The DUF4376 domain-containing protein of an unclassified Methylobacterium poses a problem of mixed chemistry. Its surface sets aspartates and arginines among tryptophans and aliphatic side chains, so an antibody must cover nonpolar groups without stranding charges or crowding the backbone. The structures and binding effects described here all come from computation rather than measurement.

Target sequence: MAYAYEAHLAAEAGGTTWDGWAVAVNERALTRTLSEVTATLLDARKDSDPWTFADGVDRPLTNDRLKVLSLQIRRHIGVCLAVYNQVAAGIGAGAITTAEVDGAFADVDAIVLKAAS

Starting antibody Fv: VH: DVQLQESGPSLVKPSQTLSLTCSVTGDSIARHISSWIRKFPGNRLEYMGYVGSQGDTYYNPSLKSRISITRDTSKNQYYLDLNSVTTEDTATYYCANGQLAYWGQGTLVTVSA VL: DIVLTQSPATLSVTPGNSVSLSCRASQSVRNFLHWYQQKSHESPRLLIKYATTRESGIPSRFRGRGRGTRFRLSINSVETEDFGMYFCQQELGENYTFGGGTKLEIK

In silico complex, binder last:
Amino acid sequence: MAYAYEAHLAAEAGGTTWDGWAVAVNERALTRTLSEVTATLLDARKDSDPWTFADGVDRPLTNDRLKVLSLQIRRHIGVCLAVYNQVAAGIGAGAITTAEVDGAFADVDAIVLKAAS
Amino acid sequence: DVQLQESGPSLVKPSQTLSLTCSVTGDSIARHISSWIRKFPGNRLEYMGYVGSQGDTYYNPSLKSRISITRDTSKNQYYLDLNSVTTEDTATYYCANGQLAYWGQGTLVTVSA
Amino acid sequence: DIVLTQSPATLSVTPGNSVSLSCRASQSVRNFLHWYQQKSHESPRLLIKYATTRESGIPSRFRGRGRGTRFRLSINSVETEDFGMYFCQQELGENYTFGGGTKLEIK
């Protein structure tokens, strides 16, 4: 249980890749994502407004692209949680090794990208 | 190493659809924005559009009624369809990804009767 | 659309000398401006991203500067492999545009 929970947190915090950019998934990044999506809905965000990616670089991110990015962030979080719940159920049954836990979380990026195709 | 290669016909008749394929090796197109750019005679470059890692598309407004960019992540290929071509569509067509850091060699497409 | 105007159209230089190429935007593009090199029969090659950052593998003799509407690419001590076309490109929004290019040729 403790090993699987730590693997879950590490997979979530490892972020995701969107359009070739590393995207942070931490509390600050999630708060900013929510704030910028809300500003989009309120017609307060401009297409020329920048976004800071995980490498610290500000890049332009149009409002339409921000919406796409926010959905991938949400999917990444949901996939990490779904993998954790499946692994936790397997540990409760006594059927899963730490290697199998690591293998399950190694699939997260592929699952997130597959859903987008 | 990411590598891209364009393929398709070198001659297309006016009013037909120009169809090109970009084959990518070295990384998955599902991770990247996948673009088409063309270079007209006289060295003018025009960004045509992209398909993004989520399947989202953007098309240059000057082309948006005629252009379609699609992909097949299982083949690691993406495609350009340009409808109703004229002689003014004669250009060298490039595929590119990695925020335009990686480009194919380009393919010259001539539109002529 | 954002128009990028490059000058001069042609620049003749003797190898070993230094040059500066200009790109002017019709409105501010902040630092979202990139530079490419294209030699005869080759694909464009990214040199400078975000006005000042050299792409990996690009020699230090290439330097970019500027922000807003005025940008320059400097090439110190031009080498024979540097001759060719140079383009600027803006990334403000999704409707990317390119400059008309500067041809760098041997004097």
């Amino acid at each position: 249980m403790a090993y699987a929970y730590e693997a879950h947190l590490a997979a979530e915090a490892g972020g995701t890749t969107w359009d070739g950019w590393a995207v942070a998934v931490n509390e600050r990044a999630l708060t900013r994502t929510l704030s910028e999506v809300t500003a989009t809905l309120l017609d307060a965000r401009k297409d020329s407004d920048p976004w800071t990616f995980a490498d610290g670089v500000d890049r332009p991110l149009t409002n339409d692209r921000l919406k796409v990015l926010s959905l991938q962030i949400r999917r990444h979080i949901g996939v990490c949680l779904a993998v954790y719940n499946q692994v936790a159920a397997g540990i409760g049954a006594g059927a899963i090794t730490t290697a199998e836990v690591d293998g399950a979380f190694a699939d997260v990026d592929a699952i997130v990208l597959k859903a987008a195709s | 190493d990411v590598q891209l290669q364009e393929s398709g016909p070198s001659l297309v008749k006016p009013s037909q659809t120009l169809s090109l394929t970009c084959s990518v090796t070295g990384d998955s197109i599902a991770r990247h924005i996948s673009s088409w750019i063309r270079k007209f005679p006289g060295n003018r470059l025009e960004y045509m559009g992209y398909v993004g890692s989520q399947g989202d598309t953007y098309y240059n407004p000057s082309l948006k009624s005629r252009i379609s960019i699609t992909r097949d992540t299982s083949k690691n290929q993406y495609y350009l369809d340009l409808n109703s071509v004229t002689t003014e569509d004669t250009a060298t067509y490039y595929c590119a990804n990695g925020q335009l850091a990686y480009w194919g060699q380009g393919t010259l497409v001539t539109v002529s009767a | 659309d954002i128009v990028l105007t490059q000058s001069p159209a042609t620049l003749s230089v003797t190898p070993g000398n230094s040059v500066s190429l200009s790109c002017r935007a019709s409105q501010s593009v902040r630092n979202f401006l990139h530079w490419y090199q294209q030699k005869s029969h080759e694909s464009p090659r990214l040199l400078i991203k975000y006005a000042t950052t050299r792409e990996s593998g690009i020699p230090s003799r290439f330097r970019g500067r500027g922000r807003g509407t005025r940008f320059r690419l400097s090439i110190n001590s031009v080498e024979t492999e540097d001759f060719g076309m140079y383009f600027c490109q803006q990334e403000l929004g999704e409707n990317y545009t390119f400059g008309g290019g500067t041809k760098l040729e041997i004097k």

Numbering runs sequentially along each chain. Antibody residues carry H: or L: for the heavy or light chain, and residues without a prefix belong to the target. Each design is built on and compared with the current lead, initially the starting Fv, whose position on the target cannot be modelled with confidence.

## Design 1: H:Q54D

A CDR-H2 glutamine, with no established contacts, becomes a shorter, negatively charged aspartate. Predicted affinity falls. The placement stays uncertain, so no interaction can be blamed, and the starting Fv remains the current lead.

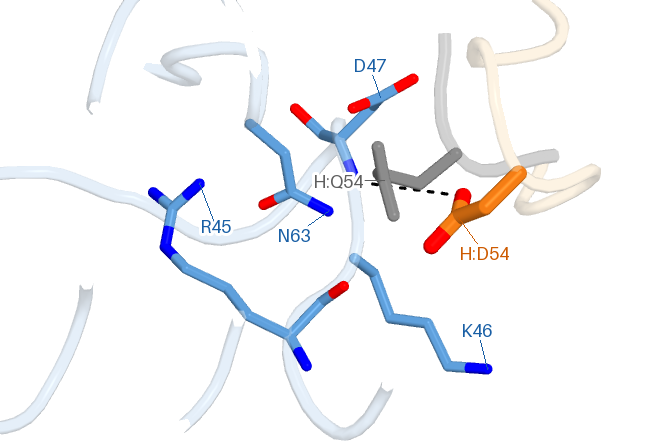
H:Q54D near R45, K46, D47 and N63, with the old binder laid onto the new pose; in close-ups the old side chain is gray, the new one orange and target residues blue. Each close-up shows one of several predicted models, with close polar atoms joined by dashes; the text follows the consensus of the predictions, so the two can differ.

## Design 2: H:S53R + H:Q99M + L:F32Y

These replacements add a positive charge to CDR-H2, remove an amide from CDR-H3 and add a hydroxyl to CDR-L1. None of the old residues has a known partner. The calculation disfavors the combination, and it is dropped. With no reliable pose, the cause remains open.

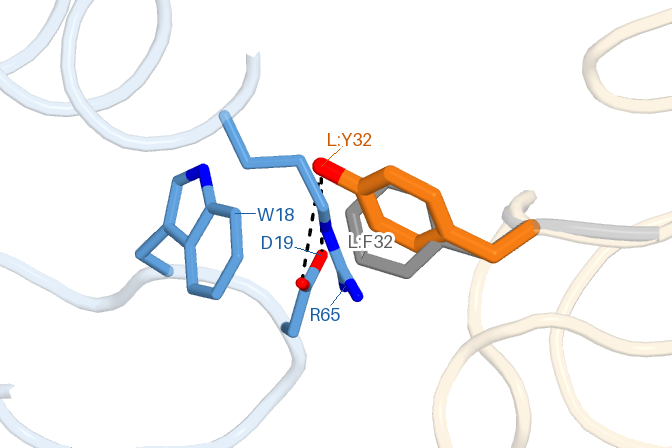
L:F32Y with W18, D19 and R65, the old binder laid onto the new pose.

## Design 3: H:I33E + L:F32Y

The same tyrosine now accompanies a change from hydrophobic isoleucine to acidic glutamate in CDR-H1, again with no contacts to go on. The pair is predicted to diminish binding and is set aside. Burying a carboxylate can be costly, but the still uncertain pose cannot show whether that happens here.

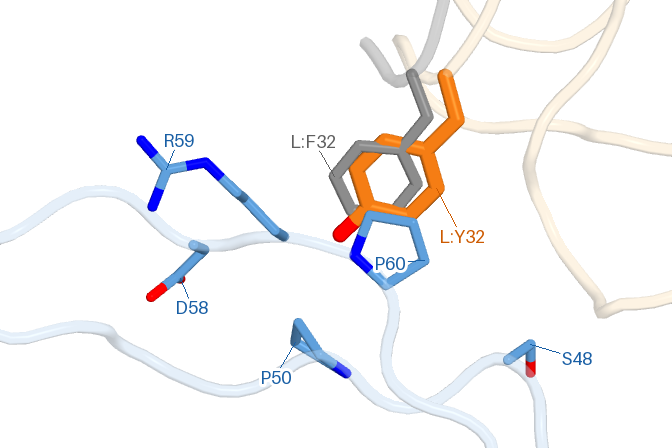
L:F32Y with S48, P50, D58, R59 and P60.

## Design 4: H:I33P + H:Q54Y + L:R30K

Proline restricts the CDR-H1 backbone, tyrosine puts a ring in CDR-H2, and lysine preserves a charge in CDR-L1. What the original residues touch is unknown. Predicted affinity drops, and no dependable pose emerges to explain why. The current lead stands.

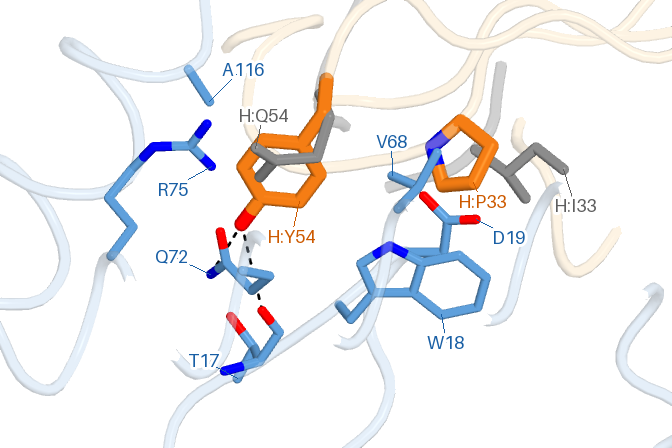
H:Q54Y and H:I33P with target residues including W18, D19, V68 and Q72.

## Design 5: H:Q54L + L:E94D

The CDR-H2 glutamine turns nonpolar while a CDR-L3 acid loses a methylene; neither has an assigned partner. This design is predicted to be deleterious and is discarded. Its binding mode is also unresolved, leaving no structural explanation.

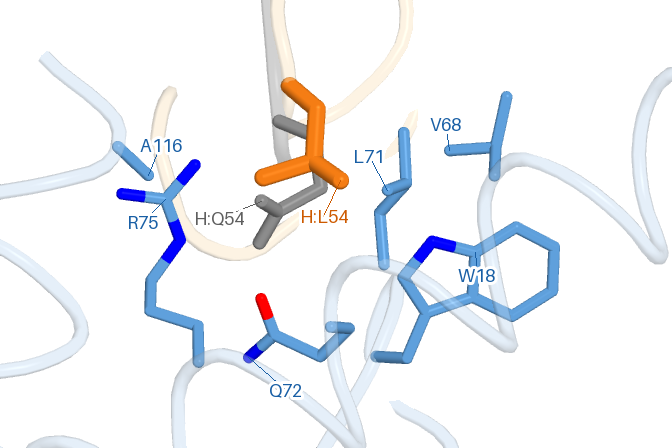
H:Q54L with W18, V68, L71, Q72, R75 and A116.

## Design 6: L:E91A + L:L92F

CDR-L3 gives up a charge and gains an aromatic ring, at positions whose contacts are undefined. The calculation disfavors the pair, so neither is kept. A more hydrophobic loop is not enough here to settle the antibody on the target.

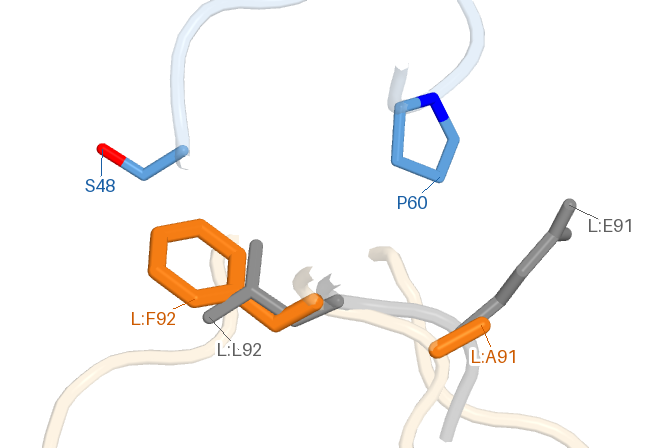
L:L92F and L:E91A with S48 and P60.

## Design 7: H:I33L

The CDR-H1 isoleucine, which has no known contact, is exchanged for its isomer. Predicted affinity rises, and a credible pose appears, with H:L33 resting against D19. Leucine branches one carbon farther from the backbone, which may let it fit beside this target loop more comfortably. Since size and hydrophobicity barely change, shape is the likely cause. This design becomes the current lead.

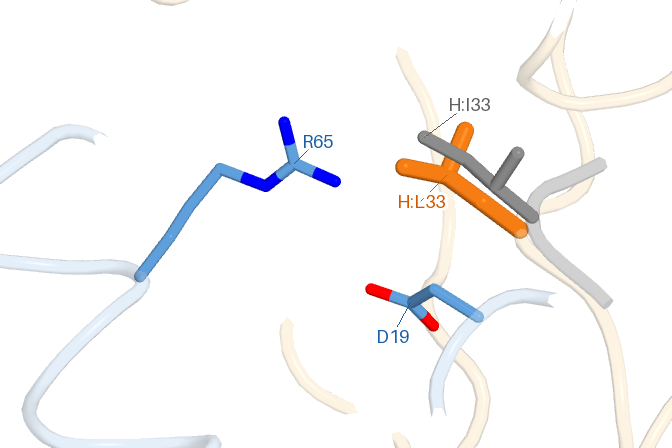
H:I33L with D19 and R65.

## Design 8: H:G98N + L:F32Y

H:G98 in CDR-H3 makes no lasting contact, while L:F32 lies against R59 and P60. With both replaced, the modelled interface improves, giving a new current lead.

H:N98 grazes D19 and G20, and L:Y32 keeps the packing of the phenylalanine. Elsewhere, H:A30 reaches L113 and H:S53 reaches W18, while H:R31 loses a backbone hydrogen bond to D19 and L:E91 leaves P60. L:E94 is no longer close to the like-charged D64. The gain may come from this overall resettling, and neither replacement can claim it alone.

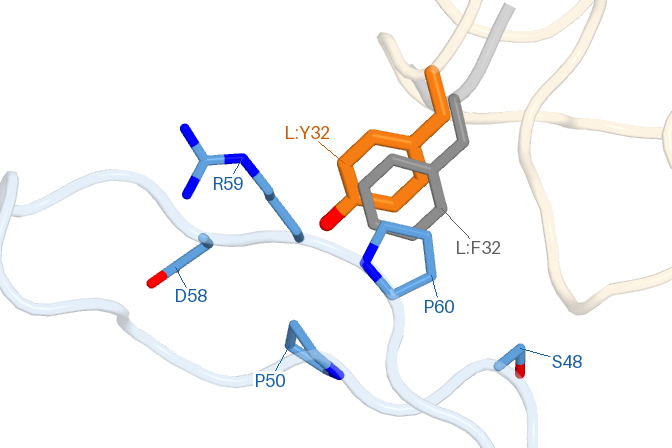
L:F32Y with S48, P50, D58, R59 and P60.

## Design 9: H:R31L + H:L33Y + L:E94Y

H:R31 packs against T17 and forms a backbone hydrogen bond with G20, and H:L33 touches D19. L:E94 hydrogen bonds to T62 and leans on both T62 and R65. Predicted affinity falls sharply when all three are replaced, and the pose becomes unreliable. Removing charged side chains while adding bulky rings may disturb both ends of the interface, though their effects cannot be separated. None is retained.

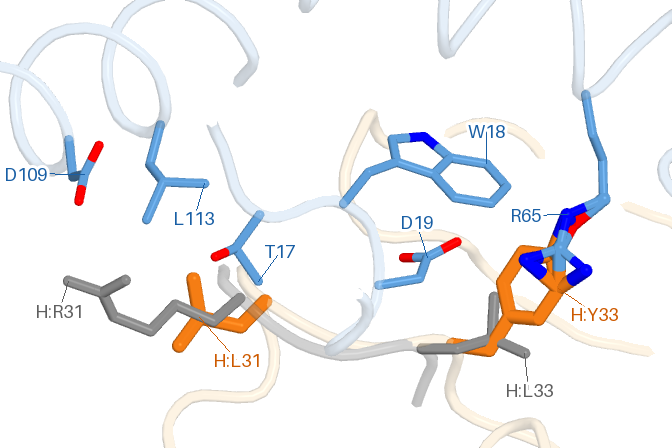
H:R31L and H:L33Y with T17, W18, D19, R65, D109 and L113.

## Design 10: H:Q54D + H:D56Y + L:G93P

In the current lead, H:Q54 contacts V68, Q72 and A116 and hydrogen bonds to Q72 and R75. H:D56 touches V68 but sits near the like-charged D19, and L:G93 only brushes P60 and T62. The three replacements are predicted to boost binding greatly, and all are carried forward.

H:D54 forms a salt bridge with R65 and packs against W18 and V68, although it too is near D19. H:Y56 lies against R65, and L:P93 meets S48, P60 and T62. New salt bridges join H:R31 to D109 and L:R30 to D49, and L:Y32 hydrogen bonds to the S48 backbone. H:A30 loses its packing on L113, and H:S53 its packing on W18 and D19.

An acid and a ring plausibly suit the charged, flat tip of R65, while proline may steady CDR-L3. Credit belongs to the set. H:Q54D alone lowers predicted affinity in design 1, so its value appears to depend on its surroundings.

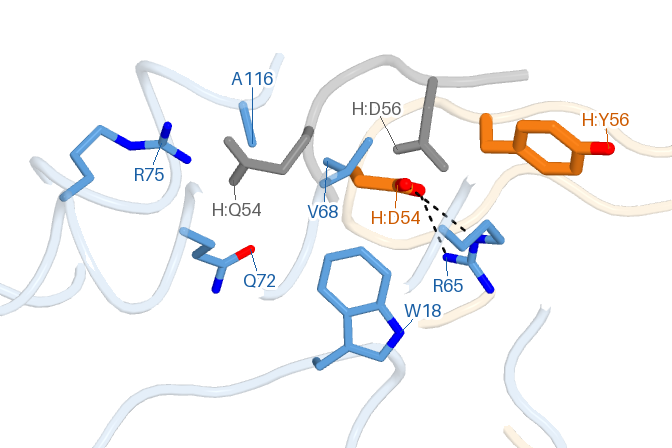
H:Q54D and H:D56Y with W18, R65, V68, Q72, R75 and A116.

## Design 11: L:Y96K

This CDR-L3 tyrosine has no persistent contact with the target. The modelled interface deteriorates badly, and the replacement is rejected.

Lysine makes no lasting contact either, but other residues shift. L:R30 trades its D49 salt bridge for a hydrogen bond to the S48 backbone, L:Y32 loses its own bond there, and L:Y50 loses its packing on R59. L:L92 and L:E94 pick up P60 and T62. These shifts do not readily explain so large a loss; the ring may support the binding loops from within the antibody.

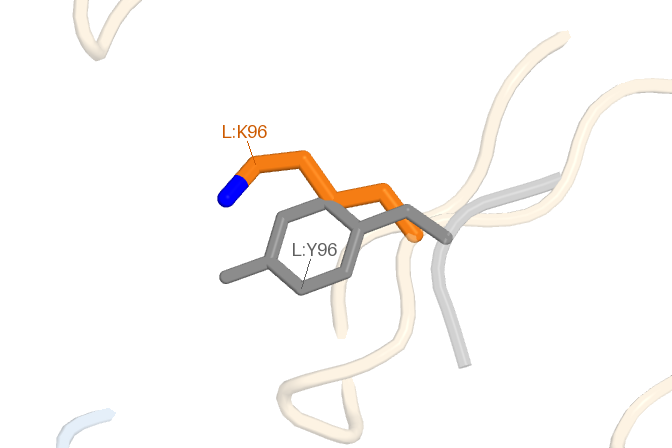
L:Y96K, with no target residue close enough to be drawn.

## Design 12: H:H32I

The CDR-H1 histidine skims D19 and G20. Replacing it with isoleucine is predicted to be neutral. H:I32 packs against G20, and H:N98 gains a hydrogen bond to the D19 backbone. Added contacts evidently need not bring a net gain, and the current lead is unchanged.

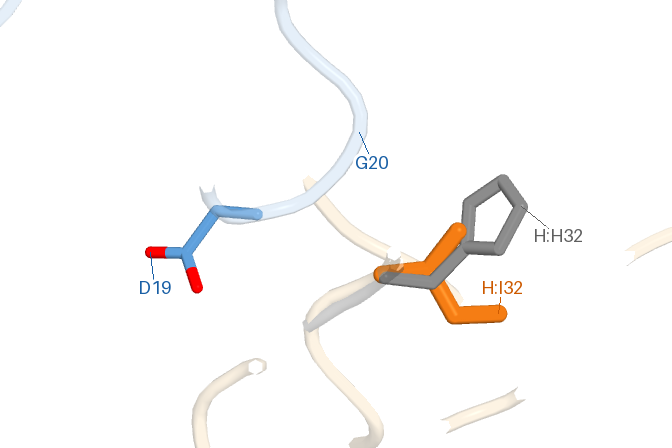
H:H32I with D19 and G20.

## Design 13: H:H32I + H:Y50W

The isoleucine is tried again in place of the lightly touching histidine, now with a replacement of H:Y50, a CDR-H2 residue that only just reaches R65. The calculation favors the pair, which becomes the current lead.

H:W50 packs against R65 and H:I32 against G20, while H:N98 contacts D19 and hydrogen bonds to its backbone. L:R30 takes over from L:Y32 at the S48 backbone and gives up D49, and L:Y50 loses packing on R59. Because H:H32I alone is neutral, the comparison points to tryptophan, at least alongside H:I32. Its broader ring probably covers the arginine better.

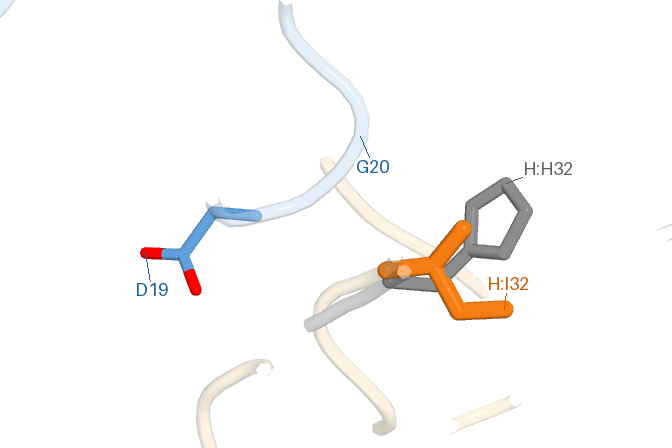
H:H32I, here in its paired design, with D19 and G20.

## Design 14: H:R31K + H:I32G + H:G52R

H:R31 packs against T17 and L113, forms a salt bridge with D109, and bonds through its backbone to the backbones of D19 and G20. H:I32 covers G20, and H:G52 in CDR-H2 lies just within reach of D19 and R65.

Predicted affinity plunges, no trustworthy pose survives, and the design is dropped. Lysine keeps the charge but lacks arginine's hydrogen-bonding geometry, glycine may loosen CDR-H1, and the new arginine could crowd or repel R65. Any of these might contribute.

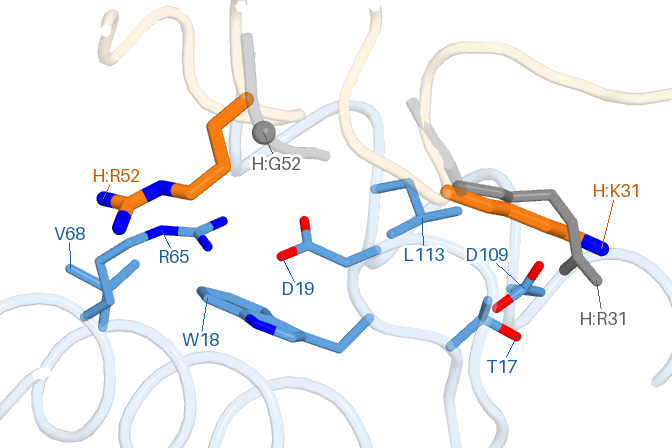
H:R31K and H:G52R with target residues including T17, D19, R65 and D109, the variant laid onto the earlier design's pose.

## Design 15: H:L33Y + L:E94S

H:L33 rests on D19 and L:E94 on T62. Their replacement is strongly disfavored by the calculation, and the current lead stays.

H:Y33 still touches D19, but the shorter L:S94 no longer holds T62. L:Y32 loses a hydrogen bond to the D58 backbone, while L:P93 gains contact with S48. The ring may fit less well than leucine, or the loss may arise in the light chain.

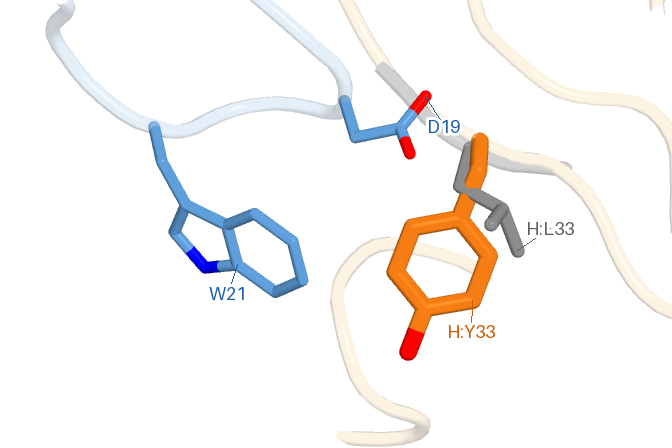
H:L33Y with D19 and W21.

## Design 16: H:I32V + H:L33F + H:Q99G

The old side chains pack against G20, D19 and W21, respectively. Together, the replacements are predicted to be severely deleterious and are not kept.

H:V32 only grazes D19 and G20, H:F33 remains on D19, and H:G99 loses W21. H:N98 no longer packs against or hydrogen bonds to D19, and L:R30 lets go of the S48 backbone. Shrinking two side chains while enlarging a third probably spoils the fit around the target loop.

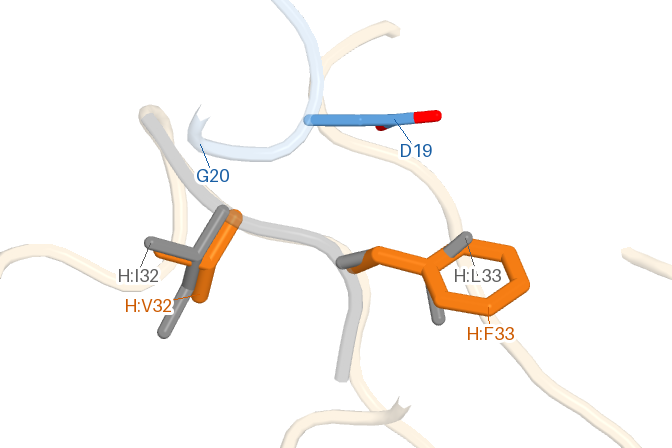
H:L33F and H:I32V with D19 and G20.

## The final design

Design 13 is the best overall, with a confidently modelled interface and far higher predicted affinity than the start. It carries H:H32I + H:I33L + H:Y50W + H:Q54D + H:D56Y + H:G98N + L:F32Y + L:G93P.

Final sequence: VH: DVQLQESGPSLVKPSQTLSLTCSVTGDSIARILSSWIRKFPGNRLEYMGWVGSDGYTYYNPSLKSRISITRDTSKNQYYLDLNSVTTEDTATYYCANNQLAYWGQGTLVTVSA VL: DIVLTQSPATLSVTPGNSVSLSCRASQSVRNYLHWYQQKSHESPRLLIKYATTRESGIPSRFRGRGRGTRFRLSINSVETEDFGMYFCQQELPENYTFGGGTKLEIK

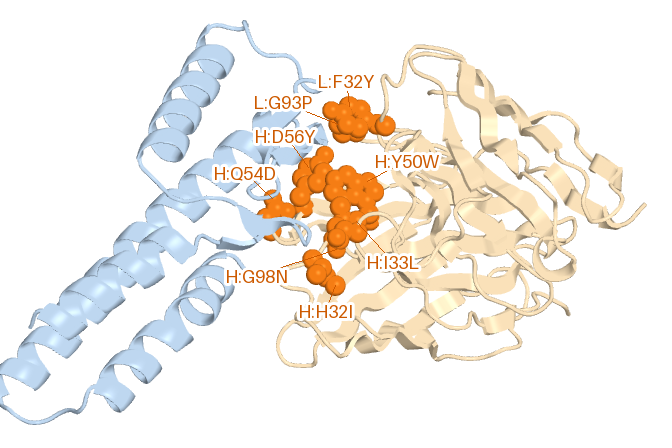
The final complex, with the target pale blue, the binder pale orange and side chains that differ from the start shown as orange spheres.

## What this target wants

Along T17 to W21, the predictions favor a close fit backed by hydrogen bonds. H:R31 pairs with the backbone of D19 and G20 and forms a salt bridge with D109, while H:S53 and H:N98 offer small polar groups to D19. Leucine suits H:33, H:Q99 covers W21, and H:32 accepts either histidine or isoleucine.

Around R65, they favor aromatic rings at H:50 and H:56 together with aspartate at H:54. Along V57 to T62, the favored design uses L:Y32 and L:Y50 for both packing and hydrogen bonding, with L:P93 against P60 and L:E94 against T62. L:R30 reaches the S48 backbone.

The predictions argue against lysine in place of L:Y96, even though that tyrosine makes no steady target contact. They also caution against aromatic rings at H:33, replacing H:R31 or L:E94, and stripping the side chain from H:32 or H:99, although these changes are seen only in combinations.